Side-chain preferences of a minibinder against tRNA (cytidine(34)-2'-O)-methyltransferase

The surface that the binder covers on tRNA (cytidine(34)-2'-O)-methyltransferase from Pseudomonadota is made of helical segments, loops and a short stretch of strand, and it mixes nonpolar and charged side chains. Variants of a 94-residue minibinder are compared here in rounds, each against the best design so far, called the reference. All structures and outcomes are computed predictions, and none has been checked by experiment.

Target sequence: MFDIVLVHPEIPPNTGNVIRLAANTGARLHLVEPLGFTLEDKQLKRAGLDYHDLATMQVHPSWPACRVALQGKPTYAFTSRAHQLYTDIRYGADDAFVFGAEAQGLPEKILGEFPAERRVRLPMRPGNRSLNLSNAVAIVVYEAWRQQGFR

Starting binder sequence: GFTKEEREAIAEIRKVVAGLRKGPDEKAFIKAVMALARAAGLSKTLQKLVKKFGEFVFDELVKALKDPSLSEAEKQETYDRLINALVNFAALQQ

Here is the predicted structure of the unmutated complex.
């Protein structure tokens, strides 16, 4: 079972898309506070979510609290500043994938906890444009799941 | 285990669910769910999350109540599963 971590997510539709993705792929979802939105129902309800989609989602008050929940899992941080492409990693069946906020990415303090071999990037054309958070999560989860034979 | 306050809130949730046939009362259900979230010591943000989950659970309770394909035993099994999912979700956020 994969774990997906969103650190300080800012945009409710992106989080809603990731909740549905996690449910459809059998991943657990972790949100690390502070969040840039409230978990009130309007935008989450528009995503067509039900109680099954939310049942394994956990909200953590801090990154250290989330790290305790992930203890014993291989964990990868996704950042444009990494040297390894997401396709270069040999993923295990129970790996965790950590993503930063839409605007700022992962805080330096959190990213600094990951050795170089645990930092991973998605390729992009040159420029200032970043991938949408929910698209980045989907790309990584489906590559890792493909390597597991979609089991 | 649950504290005394948590057990009392869970009992209130079960009481509201036992009364579904007399008319679904979402306000009473959500009030009991919020009591559980407070008894669990959750932050205001997490109380709102548990409230939202409770609203989804209540929708499913009403669907089961109104489902003509379910026997009374099957409805009761569904209610128990939904209550346990709610209680487990609140505990997961602690």

Round 1 swaps binder Lys52 to Trp in helix 3, and predicted affinity is far higher. The starting design cannot be placed reliably on the target, so the lysine has no contacts to compare. The tryptophan settles against target Leu39, Leu44, Leu49 and Leu54. A broad, largely nonpolar ring suits this leucine cluster better than a charged amine and probably gives the binder an anchor. This variant becomes the reference.

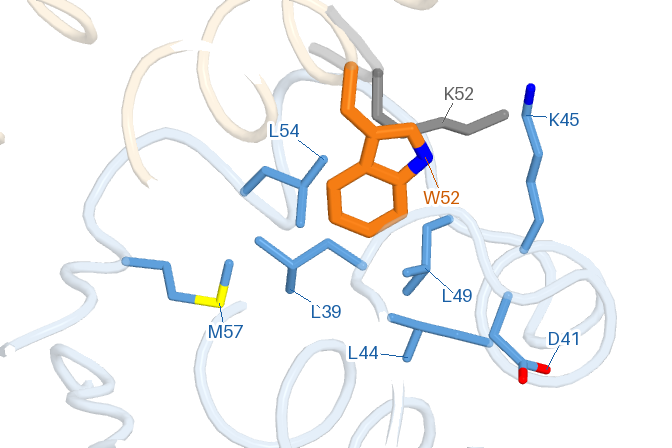
Binder Lys52 to Trp, with the old side chain in gray, the new one in orange and target residues, including Leu39, Leu44, Leu49 and Leu54, in blue. Throughout, dashed lines are the polar contacts of just the one model drawn; some don't hold up in repeat predictions, and the text doesn't count them.

Round 2 pairs Ala85 to Ile with Gln93 to Leu in binder helix 4 and scores far below the reference. Beforehand, Ala85 rests on target Tyr51, and Gln93 hydrogen bonds to the backbone of target Met57 and Val59. Afterwards, the model finds no dependable binding position. A leucine side chain cannot make those bonds, and isoleucine may crowd the tyrosine, but their shares in the loss cannot be separated. Neither swap is kept.

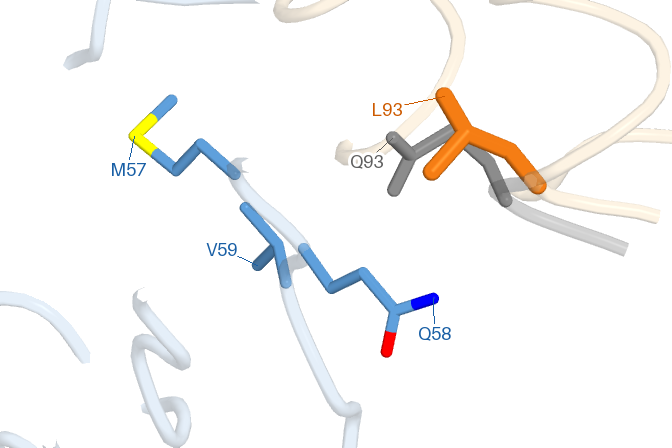
Binder Gln93 to Leu beside target Met57, Gln58 and Val59.

In round 3, Glu55 to Asp in binder helix 3 leaves predicted affinity about the same. Glutamate forms a salt bridge with target Lys45, which the shorter aspartate hardly reaches. The bridge therefore seems to contribute little, as is common for charge pairs exposed to water. Glu55 stays.

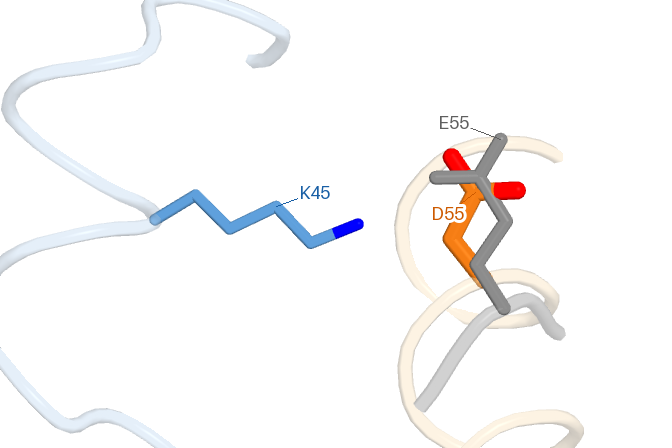
Binder Glu55 to Asp beside target Lys45.

Round 4 changes Phe56 to Leu in the same helix and comes out far ahead in the prediction. Both side chains lie against target Leu49, Asp50, Tyr51 and Leu54, so the local contacts do not explain the gain. Elsewhere, binder Lys48 gains a salt bridge with target Glu40, and binder Leu49 reaches target Met57. The smaller side chain may let the whole helix sit better. Leu56 is carried forward.

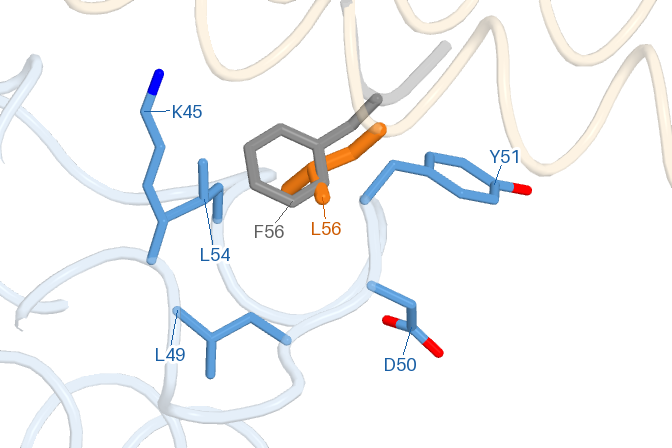
Binder Phe56 to Leu among target Lys45, Leu49, Asp50, Tyr51 and Leu54.

With Phe53 to Tyr, also in binder helix 3, round 5 scores about level with the reference. The ring still covers target Tyr51, Leu54 and Ala55 and adds a hydrogen bond to the Tyr51 backbone, while binder Leu49 loses touch with target Met57. The extra hydroxyl appears to be tolerated without net benefit, and the reference is unchanged.

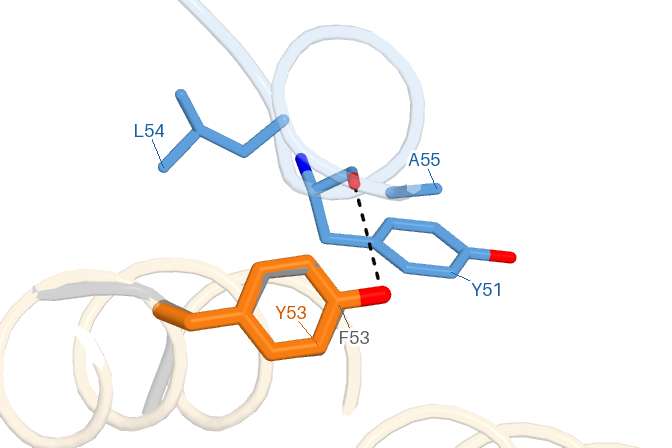
Binder Phe53 to Tyr with target Tyr51, Leu54 and Ala55.

Round 6 combines Leu46 to Ile and Phe53 to Trp in binder helix 3, and predicted affinity is far lower. Leu46 leans on target Val59, whereas isoleucine only grazes it. Trp53 keeps the contacts with target Tyr51, Leu54 and Ala55 and bonds to the Tyr51 backbone, but binder Ala85 parts from that tyrosine. Either swap could be responsible on this evidence, and both are dropped.

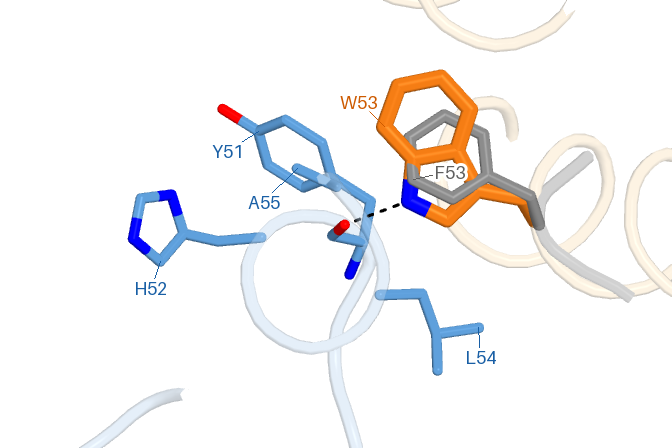
Binder Phe53 to Trp with target Tyr51, His52, Leu54 and Ala55.

Round 7 makes binder Phe53 to Trp alone and scores far below the reference, so this swap is sufficient for a large loss. The hydrogen bond to the target Tyr51 backbone forms again, but contact with target Ala55 goes, as do the links from binder Lys48 to target Glu40 and from binder Ala85 to target Tyr51. The double ring is plausibly too bulky here and shifts its neighbours. Phe53 remains, and the effect of Ile46 is unresolved.

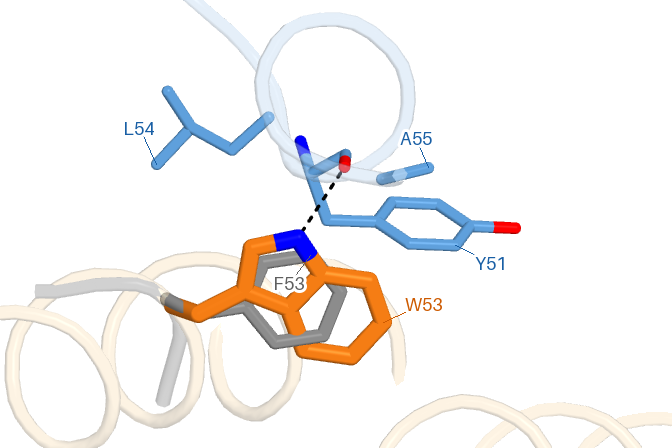
Binder Phe53 to Trp next to target Tyr51, Leu54 and Ala55.

Round 8 swaps Leu46 to Gln and Lys48 to Ser near the start of binder helix 3, and the pair comes out ahead in the prediction. Gln46 preserves the contact with target Val59 and adds a hydrogen bond to its backbone. Ser48 replaces the salt bridge to target Glu40 with a hydrogen bond. Nearby, binder Ser43 now bonds to target Glu33 and binder Thr45 meets target Leu35 and Val59, although binder Phe89 leaves target Leu54. This end of the helix seems to fit more closely, with neither swap separately creditable. Both enter the reference.

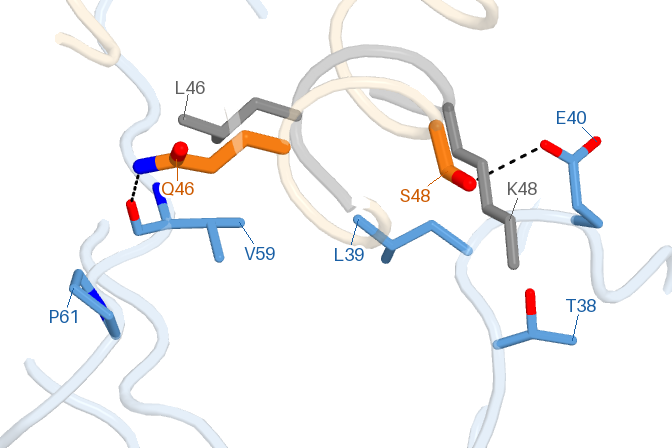
Binder Leu46 to Gln and Lys48 to Ser near target Thr38, Leu39, Glu40, Val59 and Pro61.

In round 9, binder Phe53 to Asp and Arg81 to Asn give lower predicted affinity. The ring's packing against target Tyr51, Leu54 and Ala55 dwindles to marginal contact with Tyr51 and Leu54, though binder Phe89 regains target Leu54. Position 81, in helix 4, makes no lasting contact in either form. A small charged group facing a nonpolar patch is the likelier cause, but it is not tested alone. The reference stands.

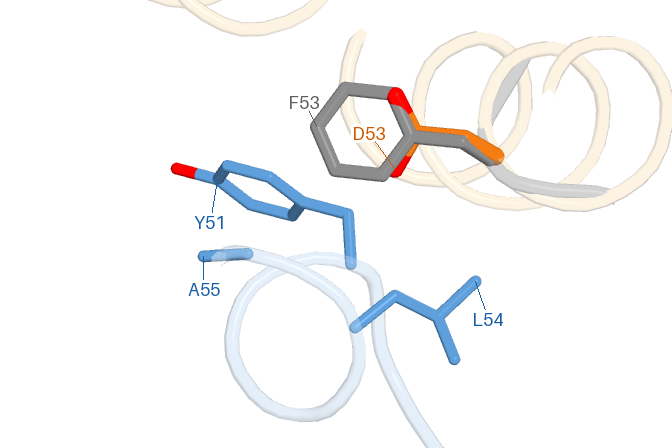
Binder Phe53 to Asp with target Tyr51, Leu54 and Ala55.

Round 10 joins Ser43 to Thr, in the binder loop before helix 3, with Phe53 to Tyr, and it scores above the reference. Threonine keeps serine's hydrogen bond to target Glu33, and tyrosine covers target Tyr51, Leu54 and Ala55 as phenylalanine does. These contacts leave the gain unexplained. Tyr53 alone is neutral in round 5, which suggests a role for Thr43 or the combination, although the surrounding design has changed since then. Both swaps are retained.

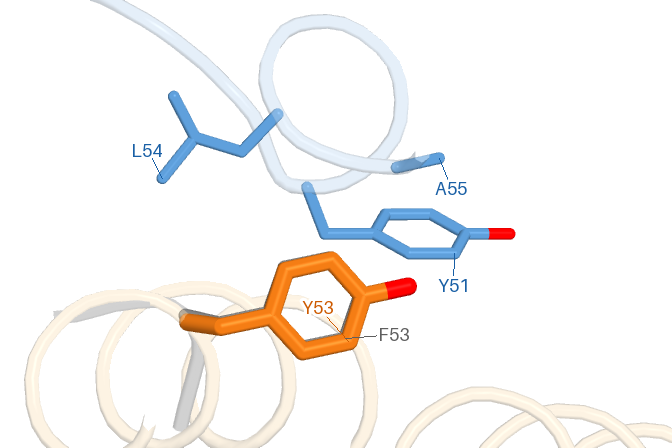
Binder Phe53 to Tyr alongside target Tyr51, Leu54 and Ala55.

Round 11 takes binder Tyr53 to Lys and, in helix 4, Phe89 to His, and comes out behind in the prediction. Lys53 touches target Leu54 and bonds to the backbone of target Tyr51, but gives up packing against Tyr51 and Ala55. His89 stays on target Ala55 and adds bonds to the backbone of target Leu54 and Met57, while binder Gln93 picks up target Gln58. The new polar contacts may not repay the loss of nonpolar cover. Neither swap is adopted.

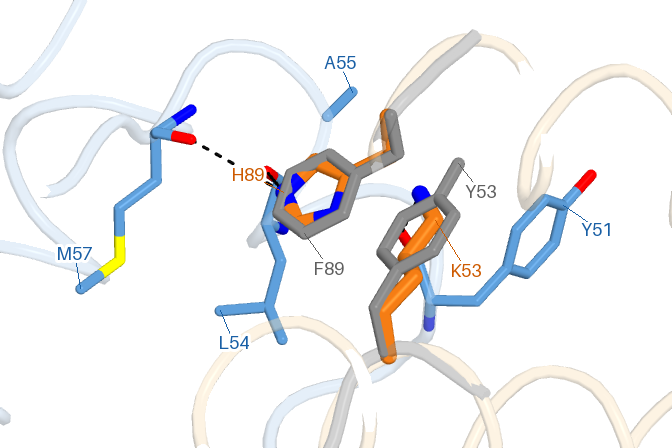
Binder Tyr53 to Lys and Phe89 to His with target Tyr51, Leu54, Ala55 and Met57.

For round 12, Thr45 to Leu and Leu56 to Tyr in binder helix 3, predicted affinity is much lower. Leu45 keeps threonine's neighbours but cannot make its hydrogen bond to target Glu33. Tyr56 holds the leucine's contacts and extends to bond with the backbone of target Lys45 and Gly48. Despite some new contacts elsewhere, binder Ser48 loses its bond to target Glu40, and binder Trp52 and Tyr53 slip off target Leu49 and Ala55, respectively. Crowding by a ring at position 56 would agree with round 4, but the lost threonine bond may matter too. Both swaps are discarded.

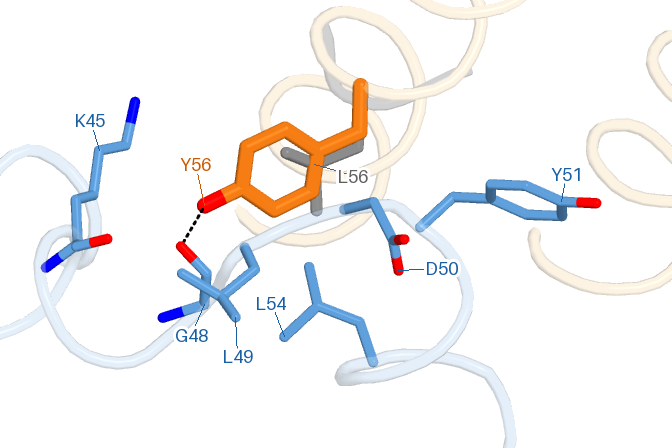
Binder Leu56 to Tyr among target Lys45, Gly48, Leu49, Asp50, Tyr51 and Leu54.

Round 13, binder Tyr53 to Ile with Ala85 to Arg, scores below the reference. Isoleucine reaches target Tyr51 and Leu54 but misses Ala55, while arginine lies against target Tyr51, which alanine only brushes in this reference. Binder Ser48 and Leu92 gain contacts, but along helix 3, Leu49 loses target Val59, Trp52 loses target Ile19 and Leu56 loses target Leu54. Looser central packing may account for the result, and the pair is set aside.

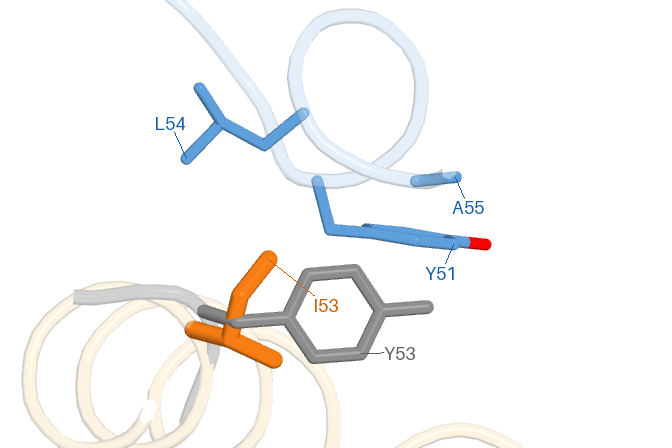
Binder Tyr53 to Ile with target Tyr51, Leu54 and Ala55.

Round 14 swaps Lys51 to Leu and Glu55 to Asp in binder helix 3, with essentially no change in predicted affinity. Their respective salt bridges to target Glu40 and Lys45 vanish, and neither replacement holds a steady contact. As in round 3, these charge pairs appear dispensable. The reference keeps Lys51 and Glu55.

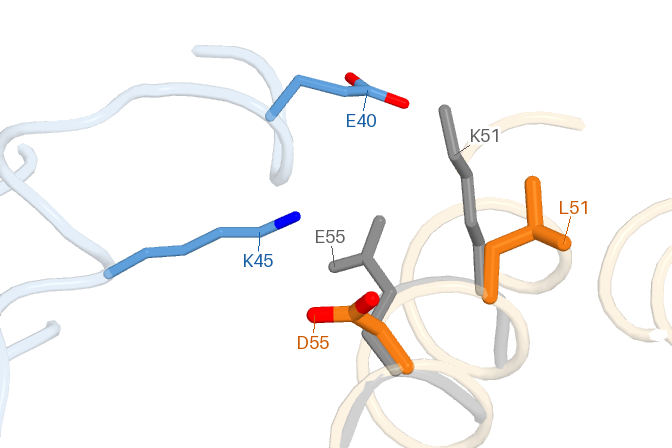
Binder Lys51 to Leu and Glu55 to Asp near target Glu40 and Lys45.

In round 15, Leu82 to Pro and Phe89 to Tyr in binder helix 4 come out behind in the prediction. Proline still touches target Tyr51. Tyr89 keeps target Ala55, adds Leu54 and bonds to the backbone of target Leu54 and Met57. Binder Ala85 and Gln93 also gain contacts, while binder Tyr53 loses target Ala55 and binder Leu92 loses target Thr56. Proline lacks the backbone amide hydrogen that a helix relies on, so distortion is a reasonable but unconfirmed explanation. Neither swap goes forward.

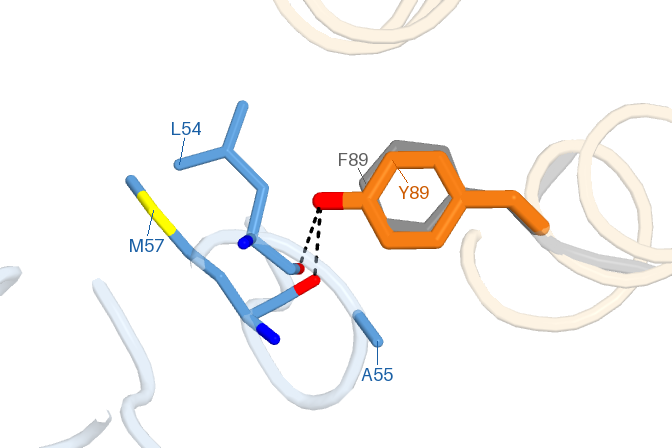
Binder Phe89 to Tyr with target Leu54, Ala55 and Met57.

Round 16 changes Leu49 to Lys and Glu55 to Lys in binder helix 3 and scores far below the reference. The leucine nestles among target Leu39, Met57, Gln58 and Val59. In the variant the binder docks differently, with Lys49 against target Val68 and Lys55 without a stable partner. Since losing the Glu55 salt bridge costs little in rounds 3 and 14, a charge in the leucine's mostly nonpolar site is the likelier cause, though repulsion between binder Lys55 and target Lys45 could contribute. The swaps are not kept.

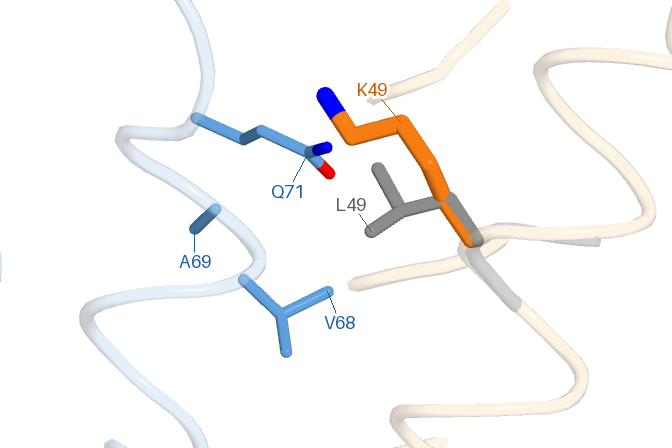
Binder Leu49 to Lys, with the old binder laid onto the new pose, near target Val68, Ala69 and Gln71.

The best design overall is the reference from round 10, which carries Ser43 to Thr, Leu46 to Gln, Lys48 to Ser, Lys52 to Trp, Phe53 to Tyr and Phe56 to Leu. Its predicted affinity is far higher than that of the start, and its interface is modelled with confidence.

Final binder sequence: GFTKEEREAIAEIRKVVAGLRKGPDEKAFIKAVMALARAAGLTKTQQSLVKWYGELVFDELVKALKDPSLSEAEKQETYDRLINALVNFAALQQ

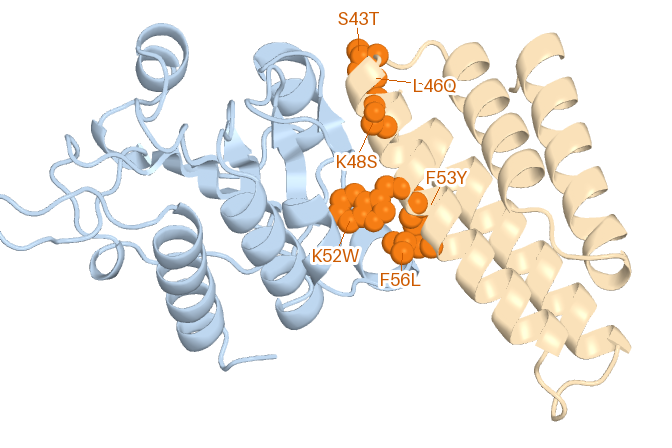
The whole final complex, with the target in pale blue, the binder in pale orange and the side chains that differ from the start as orange spheres.

Against this target, the predictions favor a largely nonpolar face on binder helix 3 with side chains of well-matched size. The clearest support is for tryptophan at 52, which ends up against target Ile19, Leu44, Lys45, Leu49 and Leu54, and for leucine over phenylalanine at 56. Binder position 53 does best with phenylalanine or tyrosine across target Tyr51, Leu54 and Ala55, and binder position 49 appears to need a nonpolar residue such as leucine.

Around this core, the favored design places neutral hydrogen-bonding side chains, although the evidence for them comes from paired swaps. Binder Thr43 and Thr45 engage target Glu33, binder Ser48 engages target Glu40, and binder Gln46 and Gln93 bond to the target backbone at Val59, with Gln93 also reaching Met57. The salt bridges from binder positions 51 and 55 seem optional.

The predictions disfavor tryptophan at binder position 53. With less certainty, they also disfavor nonaromatic residues there, a charge at 49, tyrosine at 56, leucine at 45 or 93, and proline within helix 4. Several lower-scoring variants add hydrogen bonds to the target backbone, so such bonds are expected to be a poor trade when they disturb the central packing.